Client: The target is a tail fiber protein, with this sequence: MKQALLTSYVKATGKRGSRIKVTGGINSAMYPFDSAISVEENHAVAAGHYVYEMNKMRGGDGRVWTITDGGSTPDTNGYAFIITLGTV

The starting nanobody, numbered sequentially along its chain, is: QVQLQESGGGLVQAGGSLRLSCAASGRNLKFFLMGWYRQAPGKERELVATISHYGITDYADSVRGRFTIARDNAKNTVYLQMNSLNPEDTAVYYCNAYNLYGASDGPLEYWGQGTQVTVSS

Here is the predicted structure of the unmutated complex.
Amino acid sequence: MKQALLTSYVKATGKRGSRIKVTGGINSAMYPFDSAISVEENHAVAAGHYVYEMNKMRGGDGRVWTITDGGSTPDTNGYAFIITLGTV
Amino acid sequence: QVQLQESGGGLVQAGGSLRLSCAASGRNLKFFLMGWYRQAPGKERELVATISHYGITDYADSVRGRFTIARDNAKNTVYLQMNSLNPEDTAVYYCNAYNLYGASDGPLEYWGQGTQVTVSS
């Protein structure tokens, strides 16, 4: 089984620093942007953290979500990641 | 690959403190979510604390305010400071590294062998 996650950059405001928004099928989450690593790395680790939270919520059938592919979105504001449910 | 070695466990009286360490070897933990889990006899392993690569921490309710997780990336080491210990904290404590970067060619997570913490009343 496969799904897509979308990530996008969210610029800083007067009250909040810049962030990466990760959007799944039902909800979204925000993760801090780390200027010490690349843009692609920021998006990838944010997606990875989102997948960690997905797996924390799963029941015990022995399958977990993993990121198996990805690329920048056409508008270049973010990335798409393919997540696959399987045994590891 | 990655090997995780816990240390700092032992016997302590209730109300006491211990500091656990988890040293990693084999590769840098730059993009790993690091965590401590524990397992008491006859119980399922439970999450105690996590710390992200950017330093955001999360704690189980049972330890919040008493335990502190920290990481030192230069030493490739994660710590768990445990204060105000009670007998219910008695368990084997395991270090965990969860790979947040999906392009890795290694396993999703790594586990240490565990260190025993025993809190006497």

Consultant: Every structure and binding effect discussed here is a computed prediction, and none is measured.

Client: The first round gives the binder tyrosine in place of Phe31 and isoleucine in place of Leu108. What happens?

Consultant: By the model, it is less likely to bind, so the starting design remains the incumbent, our running best. In CDR1, Phe31 packs against the target's Ile37, Glu41 and Val45; tyrosine adds a hydrogen bond to Glu41 but loses Ile37. In CDR3, position 108 loses its faint contacts, while binder Ile56 now meets target Pro32. Either swap could be responsible.

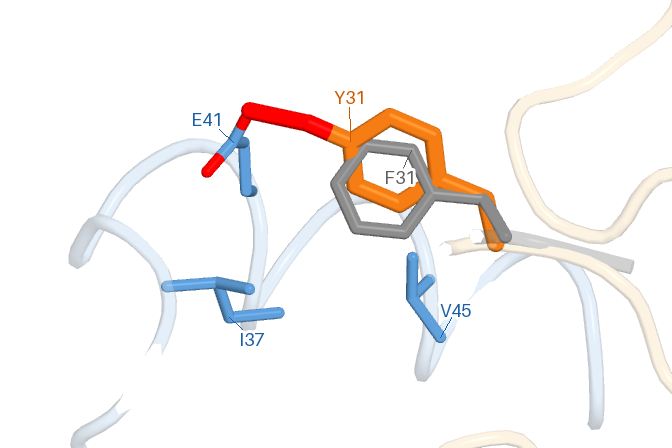
Tyrosine in place of Phe31 near target Ile37, Glu41 and Val45, with the old side chain gray, the new one orange and target residues blue. Only one of the repeated predictions is pictured each time, with dashes for its possible hydrogen bonds; some don't hold up in repeat predictions, and the text doesn't count them.

Client: What about methionine in place of Leu100, in CDR3?

Consultant: Binding becomes far less likely in the model. Leucine rests against Val45, Gly48 and His49 on a target helix, whereas the variant has no reliable placement. Glycine leaves a shallow spot on a helix, which branched leucine may fill better than flexible methionine.

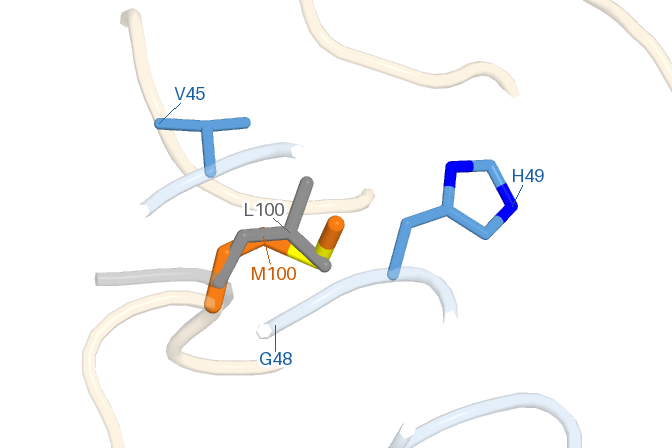
Methionine in place of Leu100, with target Val45, Gly48 and His49.

Client: And valine in place of Leu33 in CDR1, with leucine in place of Gly102 in CDR3?

Consultant: This pair is predicted more likely to bind and becomes the incumbent. Valine keeps leucine's contact with target Tyr52. Gly102 only grazes target Ile67, while Leu102 lies against Thr66. Binder Tyr98 gains a hydrogen bond to target Asn55 and binder Tyr54 packs against His49, though binder Tyr101 loses Glu41. The added packing may help, but neither swap is isolated.

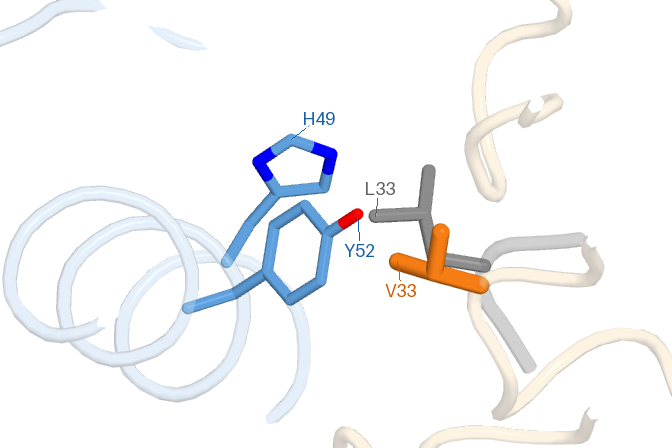
Valine in place of Leu33, with target His49 and Tyr52.

Client: How does tyrosine in place of Ser52 fare in CDR2?

Consultant: The model makes it less likely to bind, so serine stays. Serine touches target His49. The new ring keeps that contact, reaches the target's Tyr52 and hydrogen-bonds to its Glu53 and Lys56, while binder Leu102 gains target Ile67. These extra contacts do not explain the setback.

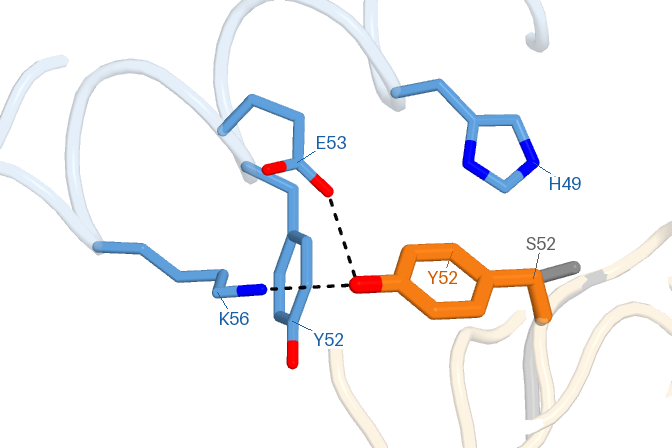
Tyrosine in place of binder Ser52, with target His49, Tyr52, Glu53 and Lys56.

Client: Suppose the binder has phenylalanine in place of both Val33 and Leu100?

Consultant: It is far less likely to bind, by the model. Val33 normally meets target Tyr52, and Leu100 meets Gly48 and His49, but with two rings no dependable complex emerges. Crowding against the helix is plausible, from either position.

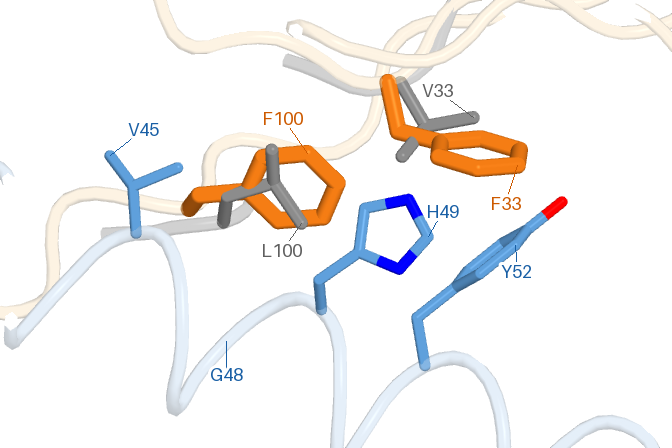
Phenylalanine in place of Val33 and Leu100, overlaid on the incumbent's pose, with target Val45, Gly48, His49 and Tyr52.

Client: What does glycine in place of Asp105 do in CDR3?

Consultant: It makes binding more likely in the prediction, and the swap is carried forward. Neither residue holds a lasting contact with the target, but binder Tyr101 regains its packing against target Glu41. The benefit may be indirect, through a freer loop or the removal of a negative charge.

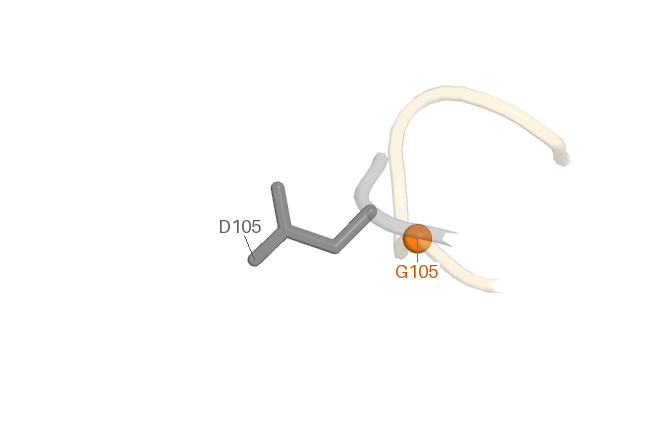
Glycine in place of Asp105, with no target residue near enough to draw.

Client: And asparagine in place of the binder's Leu100?

Consultant: Far less likely to bind, the model says. Leucine's fit against target Val45, Gly48 and His49 gives way to an uncertain placement. Asparagine is similar in size but polar, and burying its amide here is probably costly.

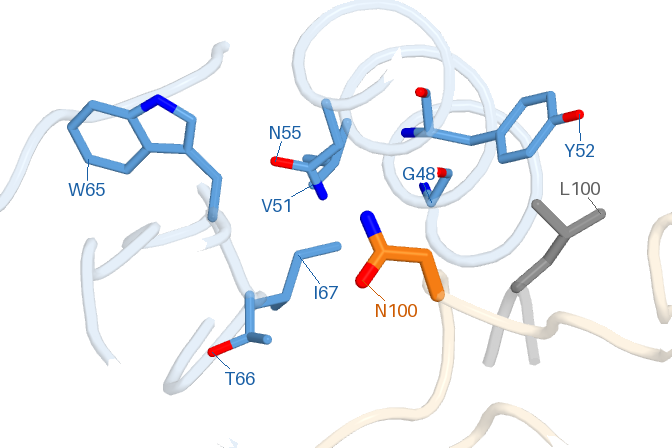
Asparagine in place of Leu100, overlaid on the incumbent's pose, with target residues including Gly48, Val51 and Tyr52.

Client: This round puts phenylalanine in place of both Tyr54 in CDR2 and Tyr98 in CDR3. What follows?

Consultant: The modelled chance of binding falls sharply. Both rings keep their packing, position 54 against target Tyr31, Pro32 and His49, and position 98 against target Tyr52. However, position 98 loses its hydrogen bond to Asn55. Binder Phe31 also leaves target Ile37, and binder Asp58 loses its salt bridge to target Lys56. At least one of the two hydroxyls seems important.

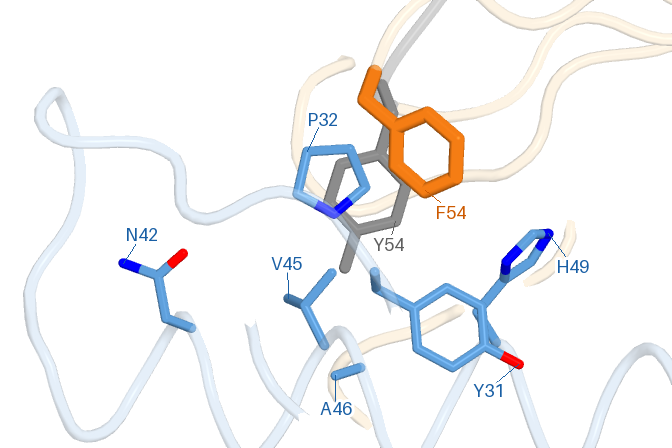
Phenylalanine in place of Tyr54, with target residues including Tyr31, Pro32 and His49.

Client: What of a binder with tyrosine in place of Phe31 and aspartate in place of Tyr101?

Consultant: That design is predicted far less likely to bind. The original rings both cover target Glu41 and Val45, with Phe31 also on Ile37 and Tyr101 on Ala44. The variant cannot be placed with confidence. Aspartate removes a ring and may be repelled by Glu41, though the other swap could contribute.

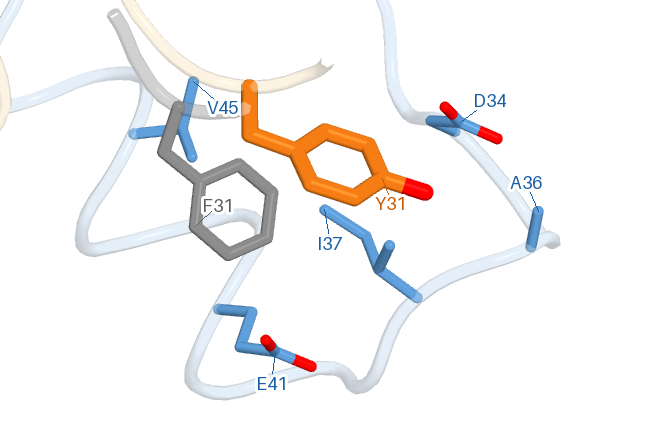
Tyrosine in place of Phe31, with target residues including Ile37, Glu41 and Val45.

Client: How about leucine in place of Lys30 in CDR1, with glycine in place of Tyr98?

Consultant: By the model, binding is much less likely. Lys30 only brushes target Ala36 and Ile37, whereas Tyr98 packs against target Tyr52 and hydrogen-bonds to Asn55. No convincing arrangement remains. Losing the tyrosine is the likelier cause, although this round cannot separate the two.

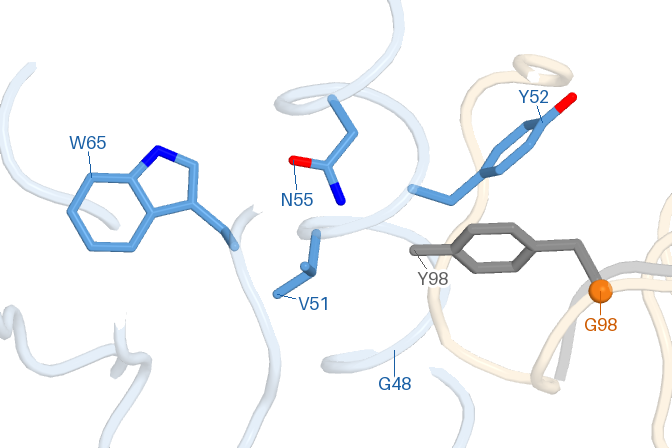
Glycine in place of Tyr98, overlaid on the incumbent's pose, with target residues including Tyr52 and Asn55.

Client: And valine in place of the binder's Tyr54, with aspartate in place of Tyr101?

Consultant: The model rates this far less likely to bind. The swaps remove one ring from target Tyr31, Pro32 and His49 and another from Glu41, Ala44 and Val45, leaving the pose unresolved. The shorter side chains probably cannot cover those surfaces, but their separate costs are unknown.

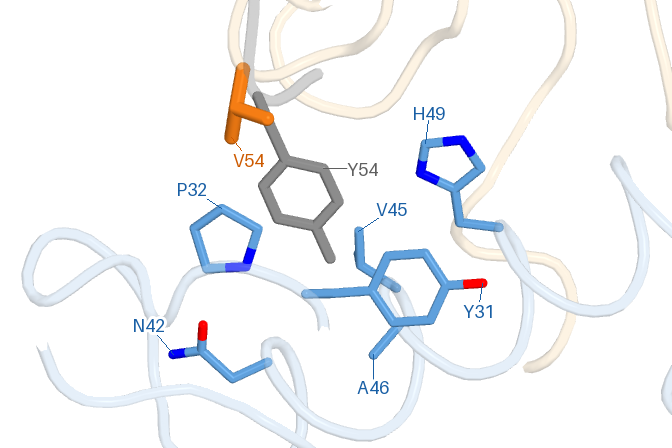
Valine in place of Tyr54, with target residues including Tyr31, Pro32 and His49.

Client: What if the binder takes serine in place of Tyr54 and arginine in place of Tyr98?

Consultant: Its predicted likelihood of binding drops a long way. The tyrosines engage the target's Tyr31, Pro32 and His49 at one spot and Tyr52 and Asn55 at another; without them, no trustworthy pose appears. Small serine and charged arginine may be poor substitutes for flat aromatic surfaces.

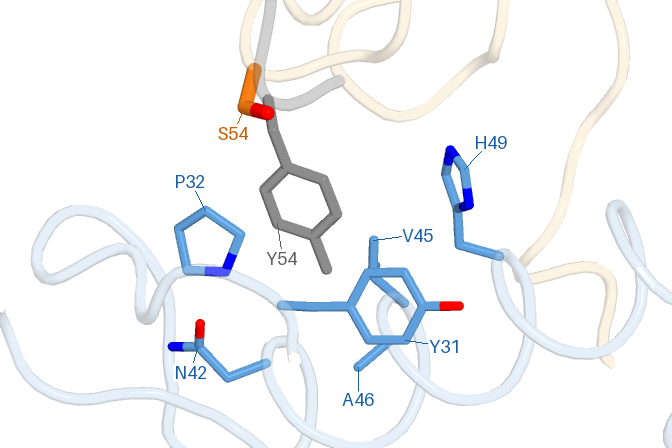
Serine in place of Tyr54, overlaid on the incumbent's pose, with target residues including Tyr31, Pro32 and His49.

Client: Within CDR3, what about glutamate in place of Tyr101 and methionine in place of Leu102?

Consultant: Together they leave the design far less likely to bind, by the model. Tyrosine's packing against target Glu41, Ala44 and Val45 is replaced by a negative charge close to Glu41. Position 102 moves from target Thr66 to Gly48 and Ile67. Repulsion and lost packing would fit both rounds with aspartate at 101 too, though each includes a second swap.

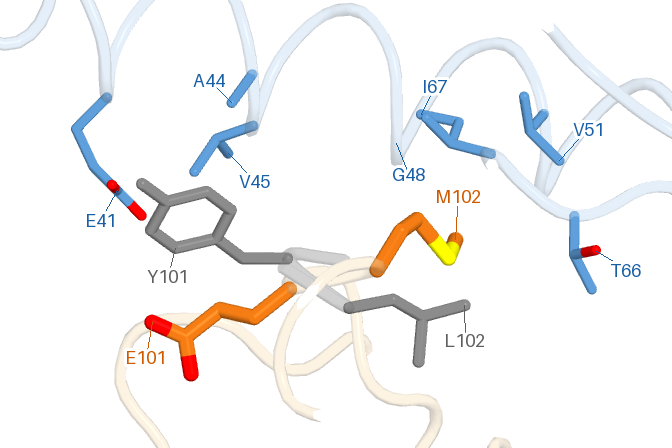
Glutamate in place of Tyr101 and methionine in place of Leu102, with target residues including Glu41, Gly48, Thr66 and Ile67.

Client: And glycine in place of Ser104, in the same loop?

Consultant: Binding is predicted to be about as likely as before, so the incumbent stands. Neither residue makes a stable contact with the target, which fits the lack of change.

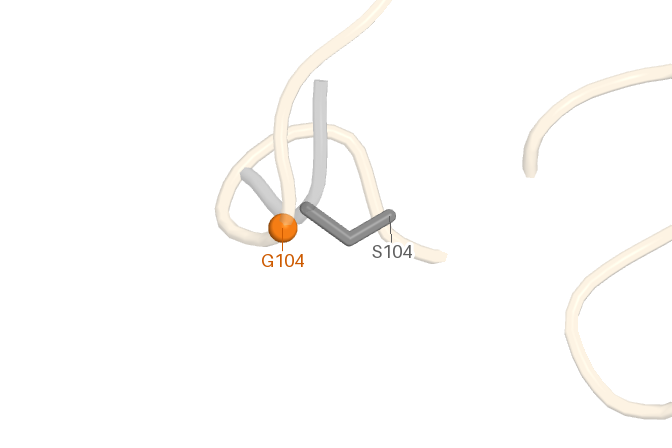
Glycine in place of Ser104, with no target residue near enough to draw.

Client: In CDR2, what comes of alanine in place of Thr50 and serine in place of Ile56?

Consultant: The model finds this design more likely to bind, and both swaps join the incumbent. Position 50 only skims target Tyr52 before and after, and position 56 has no persistent contact either way. The contacts do not explain the gain.

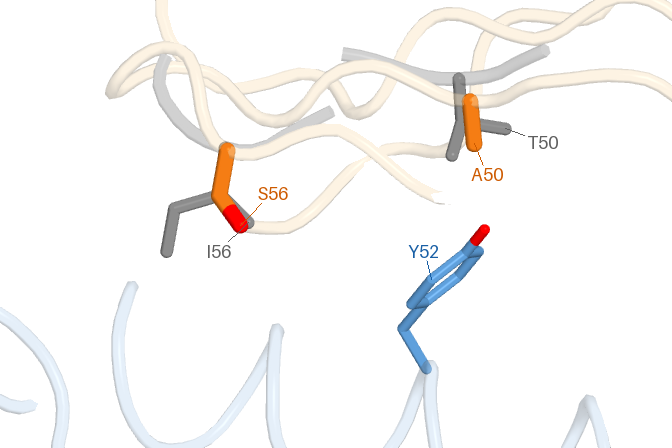
Alanine in place of Thr50 and serine in place of Ile56, with target Tyr52.

Client: What does arginine in place of the binder's Tyr98 do alone?

Consultant: It makes binding far less likely, according to the model. Tyrosine packs against target Tyr52 and bonds to Asn55, while the arginine variant finds no settled pose. This isolates position 98 and suggests that a flexible, charged chain cannot replace a ring tipped with a hydroxyl.

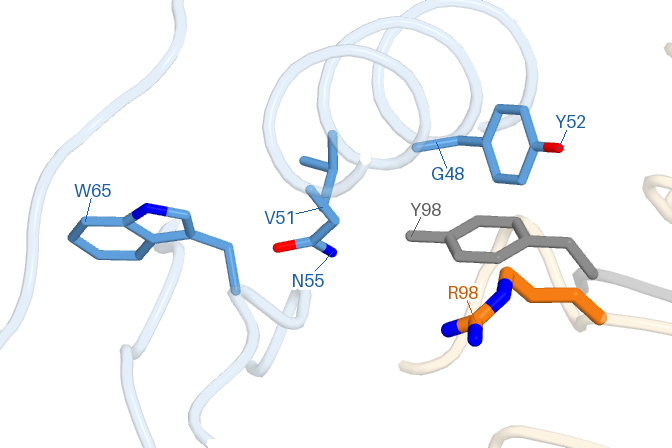
Arginine in place of Tyr98, with target residues including Tyr52 and Asn55.

Client: How about serine in place of the binder's Leu100?

Consultant: The prediction is a design much less likely to bind. Serine keeps target Gly48 but loses Val45 and His49. Binder Phe31 also loses target Glu41, although binder Tyr54 gains a hydrogen bond to the backbone of target Ala46. Taken with methionine, asparagine and the paired phenylalanine swap, this suggests that both leucine's shape and its nonpolar character matter.

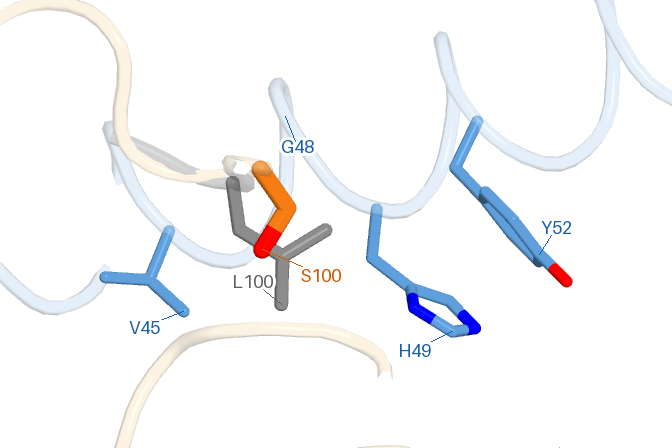
Serine in place of Leu100, with target Val45, Gly48, His49 and Tyr52.

Client: And tyrosine in place of the binder's Leu102?

Consultant: This one is more likely to bind, by the model, and becomes the incumbent. Leucine rests on target Thr66; tyrosine instead spreads over Ala44, Ile67, Asp69 and Phe81 and hydrogen-bonds to the backbone of Gly70. Binder Tyr101 gains packing and a hydrogen bond with target Glu40, while binder Leu108 loses Thr66. The larger ring seems to help by bridging the target's helix and neighbouring strands.

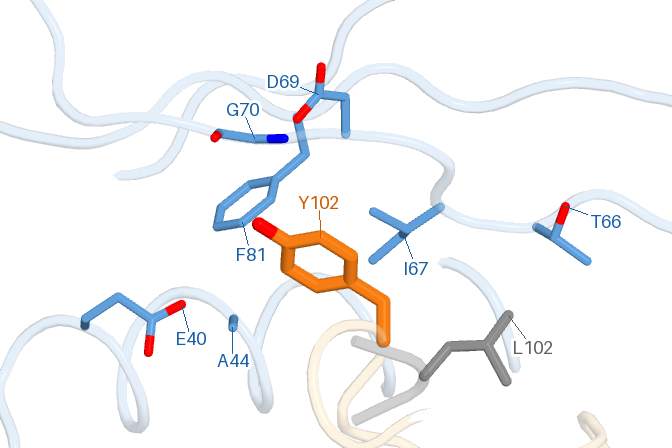
Tyrosine in place of Leu102, with target residues including Ala44, Ile67, Asp69, Gly70 and Phe81.

Client: Which design comes out best overall?

Consultant: That latest incumbent, which the model considers far more likely to bind than the start. It carries valine in place of Leu33, alanine in place of Thr50, serine in place of Ile56, tyrosine in place of Gly102 and glycine in place of Asp105.

Its sequence is: QVQLQESGGGLVQAGGSLRLSCAASGRNLKFFVMGWYRQAPGKERELVAAISHYGSTDYADSVRGRFTIARDNAKNTVYLQMNSLNPEDTAVYYCNAYNLYYASGGPLEYWGQGTQVTVSS

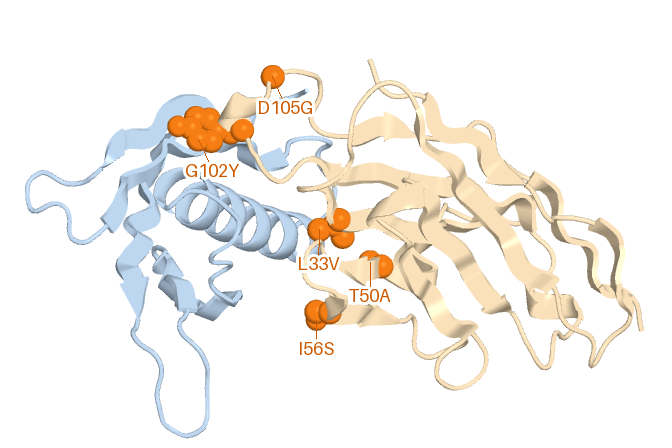
The whole final complex, with the target pale blue, the binder pale orange and side chains that differ from the start as orange spheres.

Client: So what does this target want from a binder?

Consultant: The predictions favor nonpolar and aromatic side chains along its helix, especially from CDR3. They prefer leucine at binder position 100, over target Val45, Gly48 and His49. Around it they favor tyrosines that both pack and hydrogen-bond: Tyr98 at target Tyr52 and Asn55, Tyr101 around Glu40 and Glu41, and Tyr102 reaching the strands.

From the other binder loops, Phe31 covers target Ile37, Glu41 and Val45, Val33 meets Tyr52, His53 meets Val45, and Tyr54 covers Tyr31, Pro32 and His49. Binder Asp58 supplies a negative charge for target Lys56.

Designs with smaller residues at binder positions 50, 56 and 105 are also favored, though the first two appear only as a pair. The predictions argue against replacing Leu100 or Tyr98 and, on evidence from paired swaps, against changing Phe31 or Tyr54 or putting an acidic residue at 101, beside target Glu41.